# Substitutions in a nanobody against a PRC-barrel protein

The target was a PRC-barrel domain-containing protein from Alphaproteobacteria.

Target sequence: MTDVMAKPHQLIASDRVEGTAVRRPNGDRIGHIERLMIDKVTGKVSYAILSFGGFLGMGTNLLPLPWARLTYNTRFEAYQLDIDDEELRHAPSFRADKDFDWGDRSQEAELHRYYGIPPYWGGF

Starting nanobody, numbered sequentially rather than by an antibody scheme: QVQLQESGGGLVQAGGSLRLSCAVSGIIFSRWDMYWYRQAPGKQRELVAIIRTSGDTQYADSAKGRFTISRDNTKNTVYLQMDNLKPEDTAVYYCNAQDIYNEYWGQGTQVTVSS

Predicted complex (target, then binder):
Amino acid sequence: MTDVMAKPHQLIASDRVEGTAVRRPNGDRIGHIERLMIDKVTGKVSYAILSFGGFLGMGTNLLPLPWARLTYNTRFEAYQLDIDDEELRHAPSFRADKDFDWGDRSQEAELHRYYGIPPYWGGF
Amino acid sequence: QVQLQESGGGLVQAGGSLRLSCAVSGIIFSRWDMYWYRQAPGKQRELVAIIRTSGDTQYADSAKGRFTISRDNTKNTVYLQMDNLKPEDTAVYYCNAQDIYNEYWGQGTQVTVSS
């Protein structure tokens, strides 16, 4: 098999991350990335905000997802999230017409505990 | 009303070929990415192939080299050419259209590959 593509690279433009599908490992669509939450001091991505459950934008739920829970699937050019229905149903989320309280570190800590991802703060 | 109608399924011997079609109405077809999924008895549904609005294609490992997805924007139709079929390809094949917010499914067409 001949690979005629240029050298692979690991970069994606931030505006291309927004709108990229998030899929289960079997390829089923969960939703898409609505936006990123970037640590304004370090420049690291802390969360993806996953949009799911809406129809024509109505009733959309927003789910803050620690970046470490996503992997990029180069075969399907989509982010992959291995999450079952129960885990997704109970995940901390907010409606599109309301804001998550990013000023409350205890809410972020609970999110990291839910997903089993070490907090990004307190380590470098 | 959006409708996706698959056709071209059937019974074929191993090593044979089939061409699936999916006729699409109710959307501006050229603006939608098109997908083929399949679900074998007792197995989880899996994504098989993608064709983007750009014409770019992607395939699952199980399909690469044997299946070819294509589209005809003048006929509002997406195709799946399946060659060198194996019994493991036996499944209901579903056509699917997606944009950033929306997803539409066809009803499926049965493909059965006999040994």

All structures and outcomes described here were computed rather than measured, and real binding may differ.

## Trial 1: Y59L

Binder Y59, in CDR2, only grazed target R75 and F76. In silico, affinity declined sharply with Y59L, and the starting design remained the parent sequence. The variant could not be placed reliably on the target. Such slight contacts did not explain the loss, so the ring may have supported the nanobody's own structure.

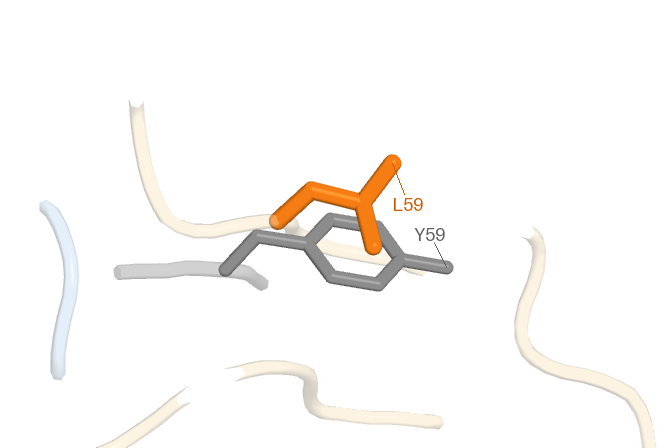
Y59L, with the old side chain gray and the new one orange; target residues, blue in close-ups, are too distant to appear here. These views use one predicted model apiece and draw its polar contacts as dashes; some don't hold up in repeat predictions, and the text doesn't count them.

## Trial 2: M34Y + D56R

Neither M34 in the binder's CDR1 nor D56 in CDR2 touched the target consistently. The variant was predicted to bind better and became the parent sequence. Y34 made no steady contact, but R56 formed a salt bridge with target E77. Replacing a negative charge with a positive one near this glutamate plausibly helped, although neither substitution was tested alone.

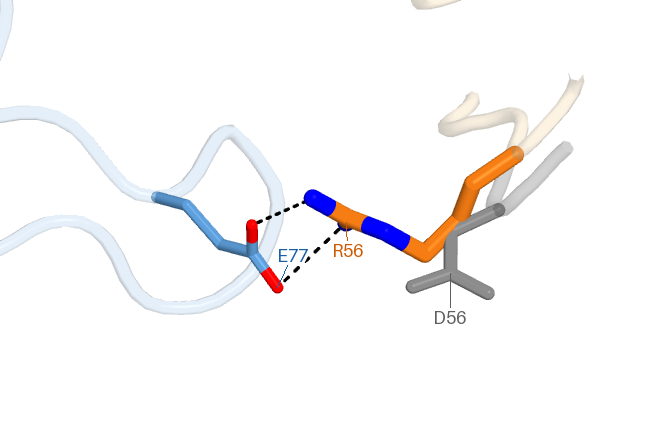
D56R beside target E77.

## Trial 3: Y101R + N102E

In CDR3, binder Y101 rested against target H32, while N102 brushed target R29 and F55. The prediction was a large loss of affinity, and the pair was dropped. No reliable binding mode emerged. Arginine may have been a poor replacement for an aromatic ring against histidine, though N102E could also have contributed.

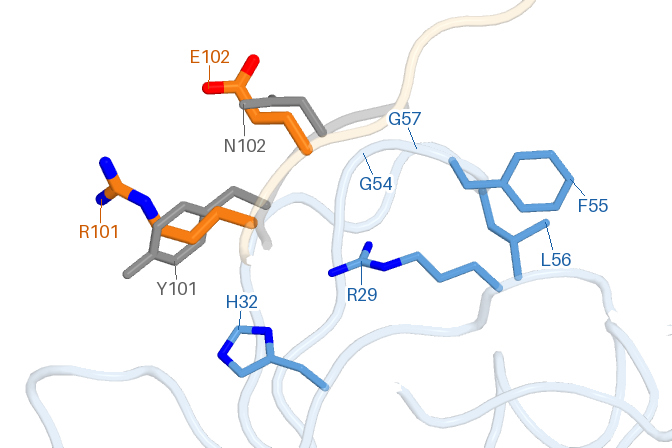
Y101R + N102E with target residues including R29, H32 and F55.

## Trial 4: N102I + Y104S

Binder N102 lay at the edge of target R29 and F55, and Y104 had no lasting contact. Replacing both severely impaired modelled binding, so the parent sequence stayed. Neither new residue engaged the target steadily. The contacts offered no explanation, but these positions might have helped shape CDR3.

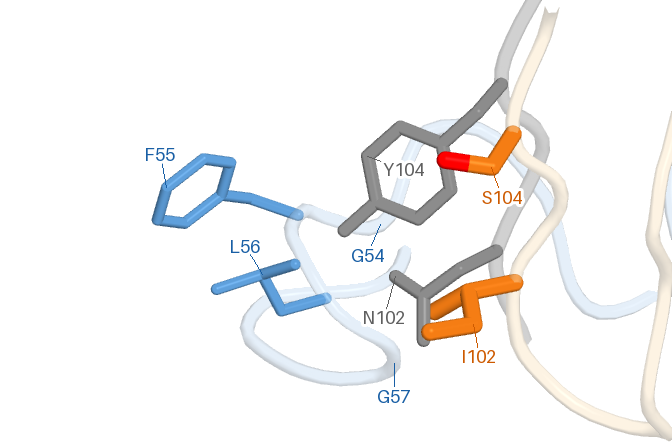
N102I + Y104S near target G54 through G57.

## Trial 5: R52Y + Y104N

Binder R52 hydrogen-bonded to the backbone of target F76 but sat near the like charge of target R23; Y104 had no steady partner. Computed affinity fell far below that of the parent sequence, which was retained. The variant had no dependable pose. Any relief of repulsion was apparently outweighed by losing the arginine, the tyrosine or both.

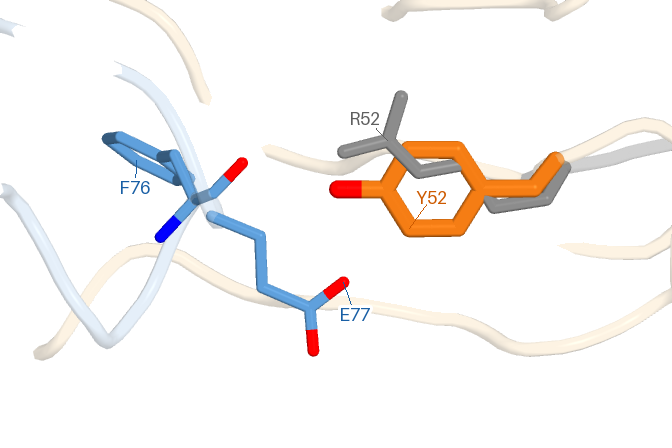
R52Y laid onto the parent sequence's pose, with target F76 and E77.

## Trial 6: Q58G

Binder Q58, in CDR2, lay against target R75. The Q58G variant was expected to bind about equally well and was not adopted. Glycine scarcely reached target R75 and F76, but binder R52 gained a salt bridge and a hydrogen bond with target E77, against which binder R56 now packed. These gains may have offset the missing side chain.

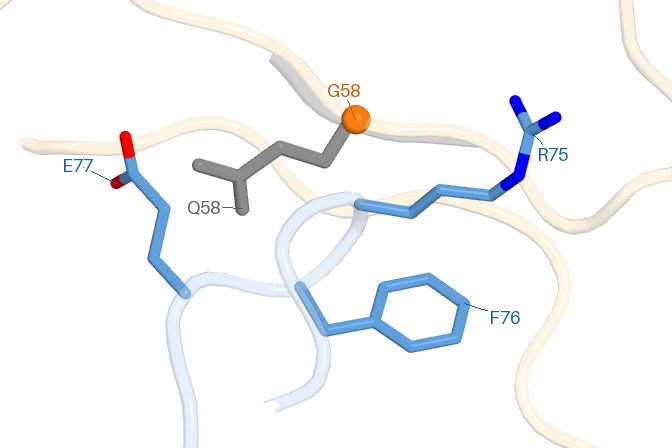
Q58G with target R75, F76 and E77.

## Trial 7: N102R + Y104T

Binder N102 made only glancing contact with target R29 and F55, and Y104 made none that persisted. The model pointed to a large loss of affinity, and the pair was discarded. No trustworthy complex was obtained. All three variants lacking Y104 had fared badly, suggesting a structural role, though each carried a second substitution.

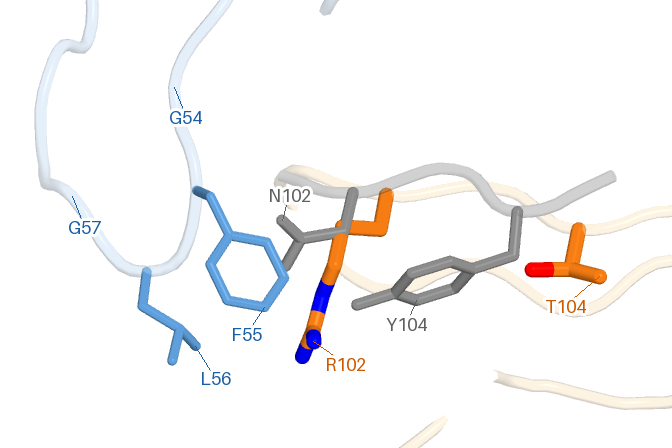
N102R + Y104T near target G54 through G57.

## Trial 8: Y101M

The ring of binder Y101 packed against target H32. Y101M greatly weakened predicted binding and was rejected. The variant's position on the target was uncertain. This single substitution isolated the tyrosine's importance: a flexible hydrophobic chain apparently could not stand in for its flat, hydroxyl-bearing ring.

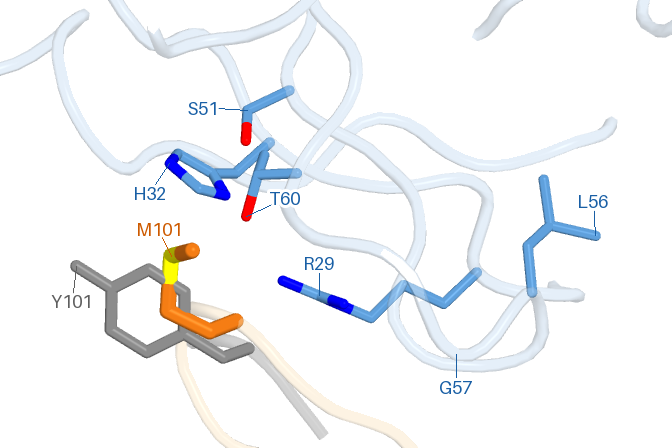
Y101M with target residues including R29, H32 and L56.

## Trial 9: D99S + Y101R

In CDR3, binder D99 grazed target R29, and Y101 leaned on target H32. In silico, affinity dropped steeply, leaving the parent sequence unchanged. Again there was no reliable pose. Given Y101M, losing the tyrosine could have been enough, so the effect of D99S remained unknown.

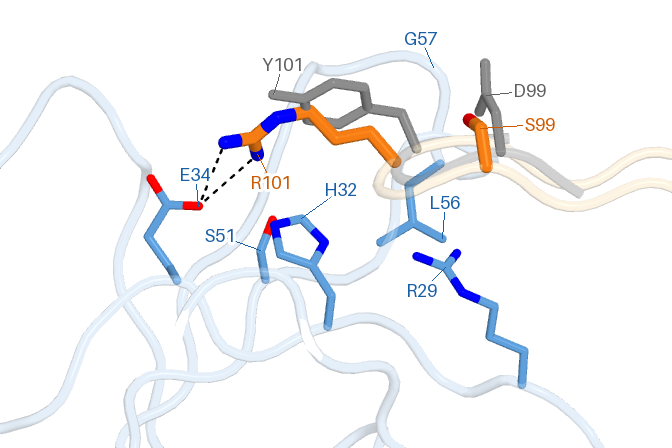
D99S + Y101R with target residues including R29, H32 and E34.

## Trial 10: R56D + Y59I

Binder R56 formed a salt bridge with target E77, and the backbone of Y59 hydrogen-bonded to target R75. The variant was predicted to bind far worse and was set aside. It could not be positioned with confidence. R56D restored an acid near target E77, while Y59I echoed the aliphatic replacement in trial 1, so both may have hurt.

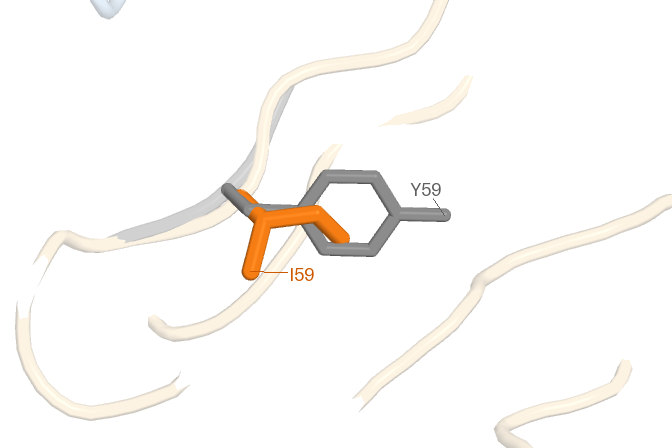
Y59I, with no target residue near enough to be drawn.

## Trial 11: Q98E + N102D

Binder Q98, in CDR3, hydrogen-bonded to target R23 and lay against target R29; N102 brushed target R29 and F55. The forecast was a loss of affinity, and the pair was not kept. Yet E98 formed salt bridges with both arginines, and D102 packed against target L56. These favorable-looking contacts did not explain the decline, though stripping water from a new charge can cost more than its contacts repay.

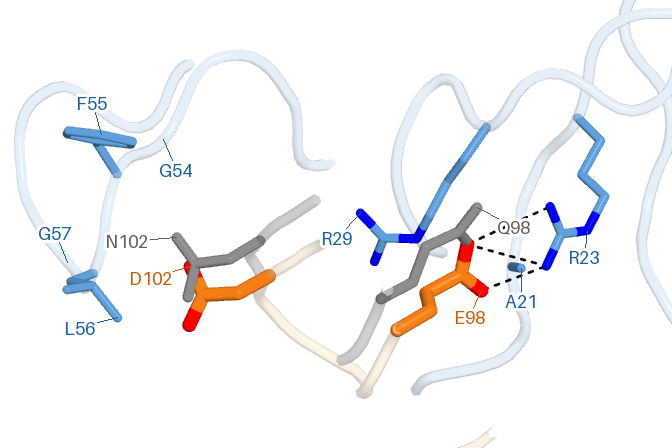
Q98E + N102D with target residues including R23, R29 and L56.

## Trial 12: Q58L

Binder Q58 rested on target R75. Q58L improved modelled binding and joined the parent sequence. Leucine packed against target F76 and E77, and binder framework residue A60 also gained contact with F76. A nonpolar side chain probably helped enclose this phenylalanine more fully.

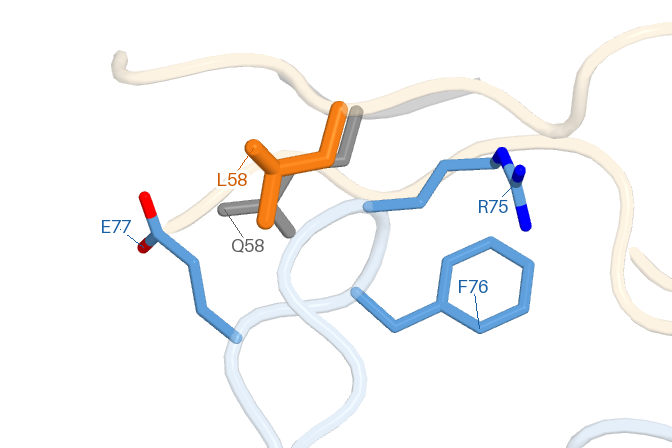
Q58L with target R75, F76 and E77.

## Trial 13: Y35P + Q98E

Binder Y35, in CDR1, packed against and hydrogen-bonded to target R23. Binder Q98 bonded to the same arginine and touched target R29. Computed affinity improved, and both substitutions were carried forward.

P35 had no steady contact, but E98 formed a salt bridge with target R23 while still touching R29, and binder L47 gained packing against R23. Removing the tyrosine may have let that arginine settle against glutamate and leucine. Since Q98E also appeared in trial 11, it could not be called beneficial on its own.

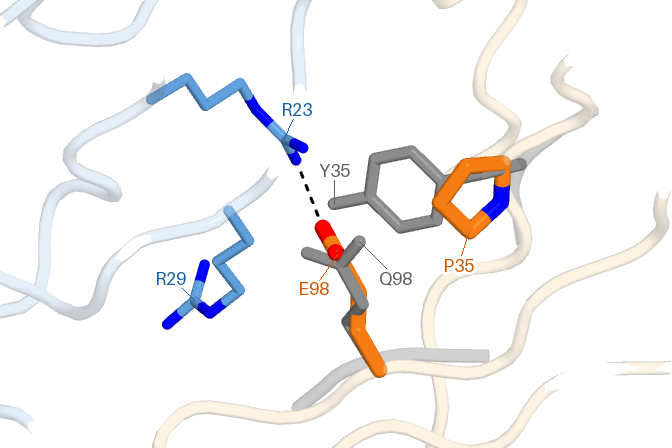
Y35P + Q98E with target R23 and R29.

## Trial 14: R56Y + L58I

Binder R56 packed against target E77 and paired with its charge, while L58 touched target F76 and E77. The variant was expected to bind worse and was dropped. Y56 kept the packing but offered a hydrogen bond in place of the salt bridge, and I58 touched only F76. Binder I50 and R52 also lost contacts with target F76. Either the missing charge or isoleucine's different branching could have loosened this patch.

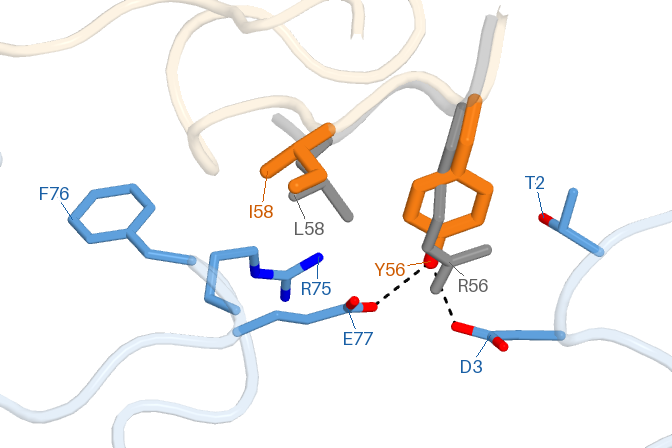
R56Y + L58I with target residues including R75, F76 and E77.

## Trial 15: Y59H + N102G

Binder Y59 now only skimmed target R75 and F76, as N102 did target F55 and L56. The prediction was lower affinity, so the parent sequence stood. H59 kept similar light contacts and G102 grazed target R29, but binder R56 and Y101 lost their packing against target E77 and H32, respectively. The damage may have been indirect, perhaps through glycine making CDR3 more flexible.

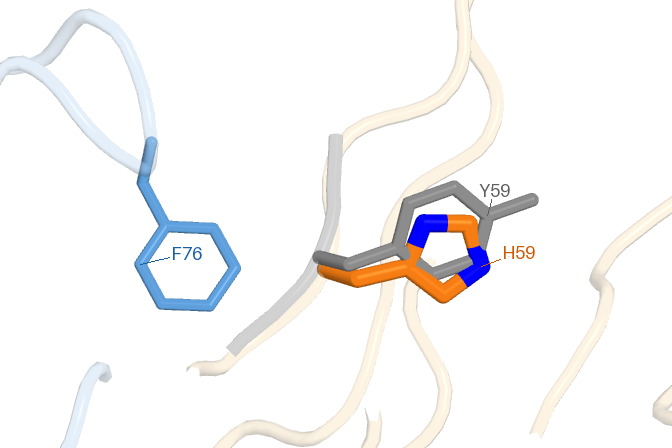
Y59H beside target F76.

## Trial 16: D99W

Binder D99 made marginal contact with target R29. D99W impaired predicted binding and was not retained. Despite its size, tryptophan only brushed target R29 and L56. It probably gained little packing while removing an acid that suited the nearby arginine or the loop's shape.

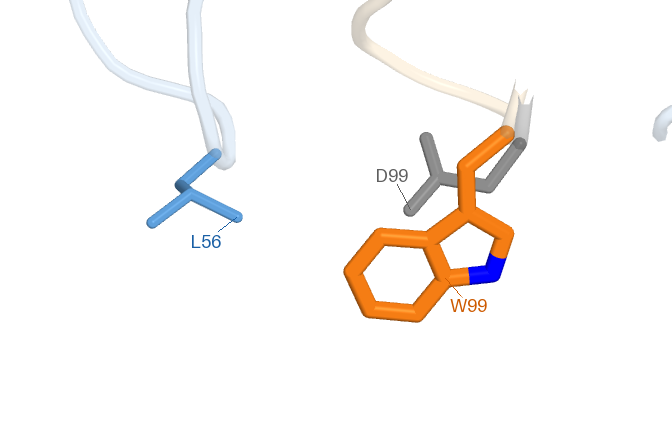
D99W beside target L56.

## Trial 17: I100L

Binder I100 hydrogen-bonded through its backbone to target R29 and H32, and packed against H32. In silico, affinity with I100L was on par with the parent sequence, which was kept. Leucine preserved these contacts and added packing against target G19. The swap was probably tolerated because a similar side chain left the backbone bonds in place.

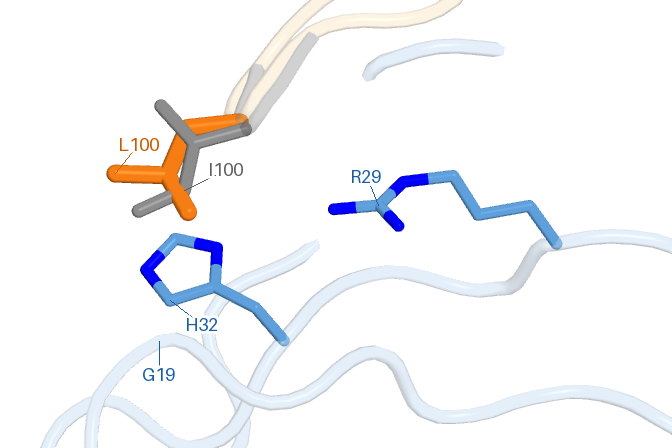
I100L with target G19, R29 and H32.

## Trial 18: W32Y + L58Q

Binder W32, in CDR1, had no consistent contact, while L58 lay against target F76 and E77. The variant was predicted to bind about equally well and was not adopted. Y32 likewise had no steady partner, whereas Q58 packed against target F76 and hydrogen-bonded to E77.

Binder R52 lost its salt bridge with target E77 and sat near target R23, and binder R56 lost its packing against E77. The new hydrogen bond may have compensated. Leucine's earlier advantage thus seemed to depend on the surrounding sequence.

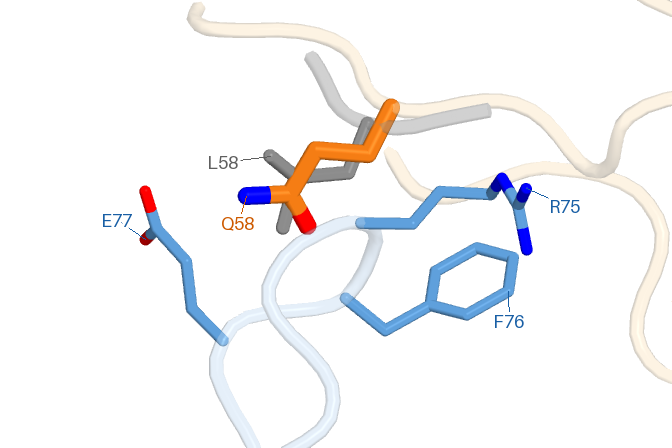
L58Q with target R75, F76 and E77.

## Trial 19: R56Y + E98D

Binder R56 packed against and formed a salt bridge with target E77; E98 paired with target R23 and rested on R29. The model indicated a large loss of affinity, and the pair was rejected. Y56 hydrogen-bonded to target E77, D98 formed salt bridges with both arginines but lost the packing, and binder N102 gained contact with target F55. The shorter acid may have fitted less well, although R56Y had also featured in an earlier loss.

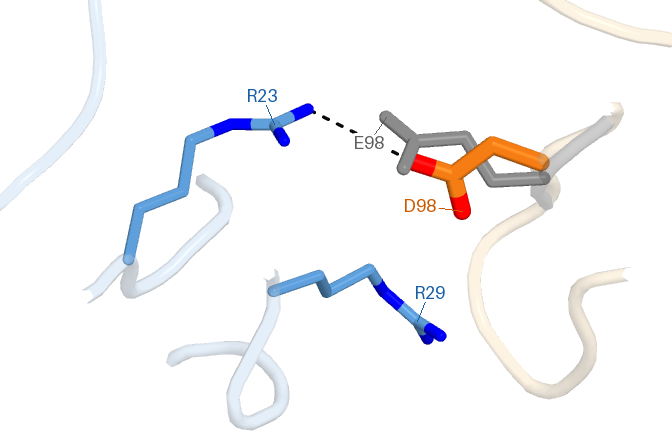
E98D with target R23 and R29.

## The final design and what the target wants

The best design came from trial 13 and carried M34Y + Y35P + D56R + Q58L + Q98E. It was predicted to bind far better than the starting nanobody, with a confidently modelled interface.

Final sequence: QVQLQESGGGLVQAGGSLRLSCAVSGIIFSRWDYPWYRQAPGKQRELVAIIRTSGRTLYADSAKGRFTISRDNTKNTVYLQMDNLKPEDTAVYYCNAEDIYNEYWGQGTQVTVSS

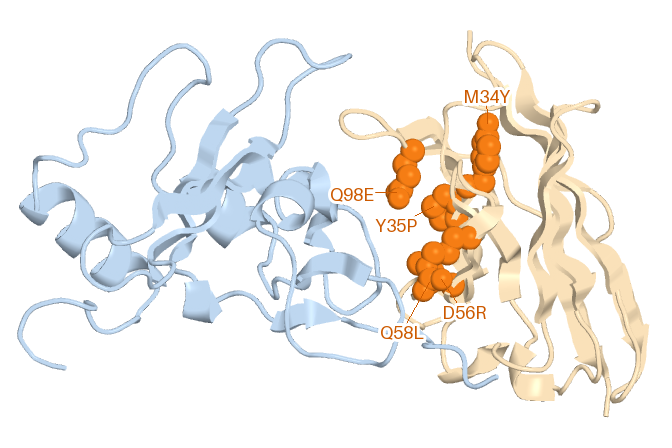
The final complex, with the target pale blue, the binder pale orange and side chains that differ from the start as orange spheres.

The predictions favored complementary charges around a hydrophobic patch. Binder R52 and R56 paired with target E77, while binder D61 and E98 paired with target R75 and R23, respectively. The nonpolar binder residues L47, I50, L58 and A60 surrounded target F76, though position 58 allowed alternatives. Binder framework residues Y37, Q44, R45 and L47 held the target's N26 to D28 loop, but were never varied.

In CDR3, the predictions favored tyrosine at 101 against target H32, and isoleucine or leucine at 100 with its backbone bonds intact. Glutamate at 98 was favored together with proline at 35.

They argued against replacing binder Y101, putting an aliphatic residue at 59 or placing tryptophan at 99. Variants that replaced R52, R56, N102 or Y104, or shortened E98, also lost predicted affinity, although always alongside another substitution. Extra salt bridges did not guarantee a computed gain, and residues with little target contact were not necessarily free to change.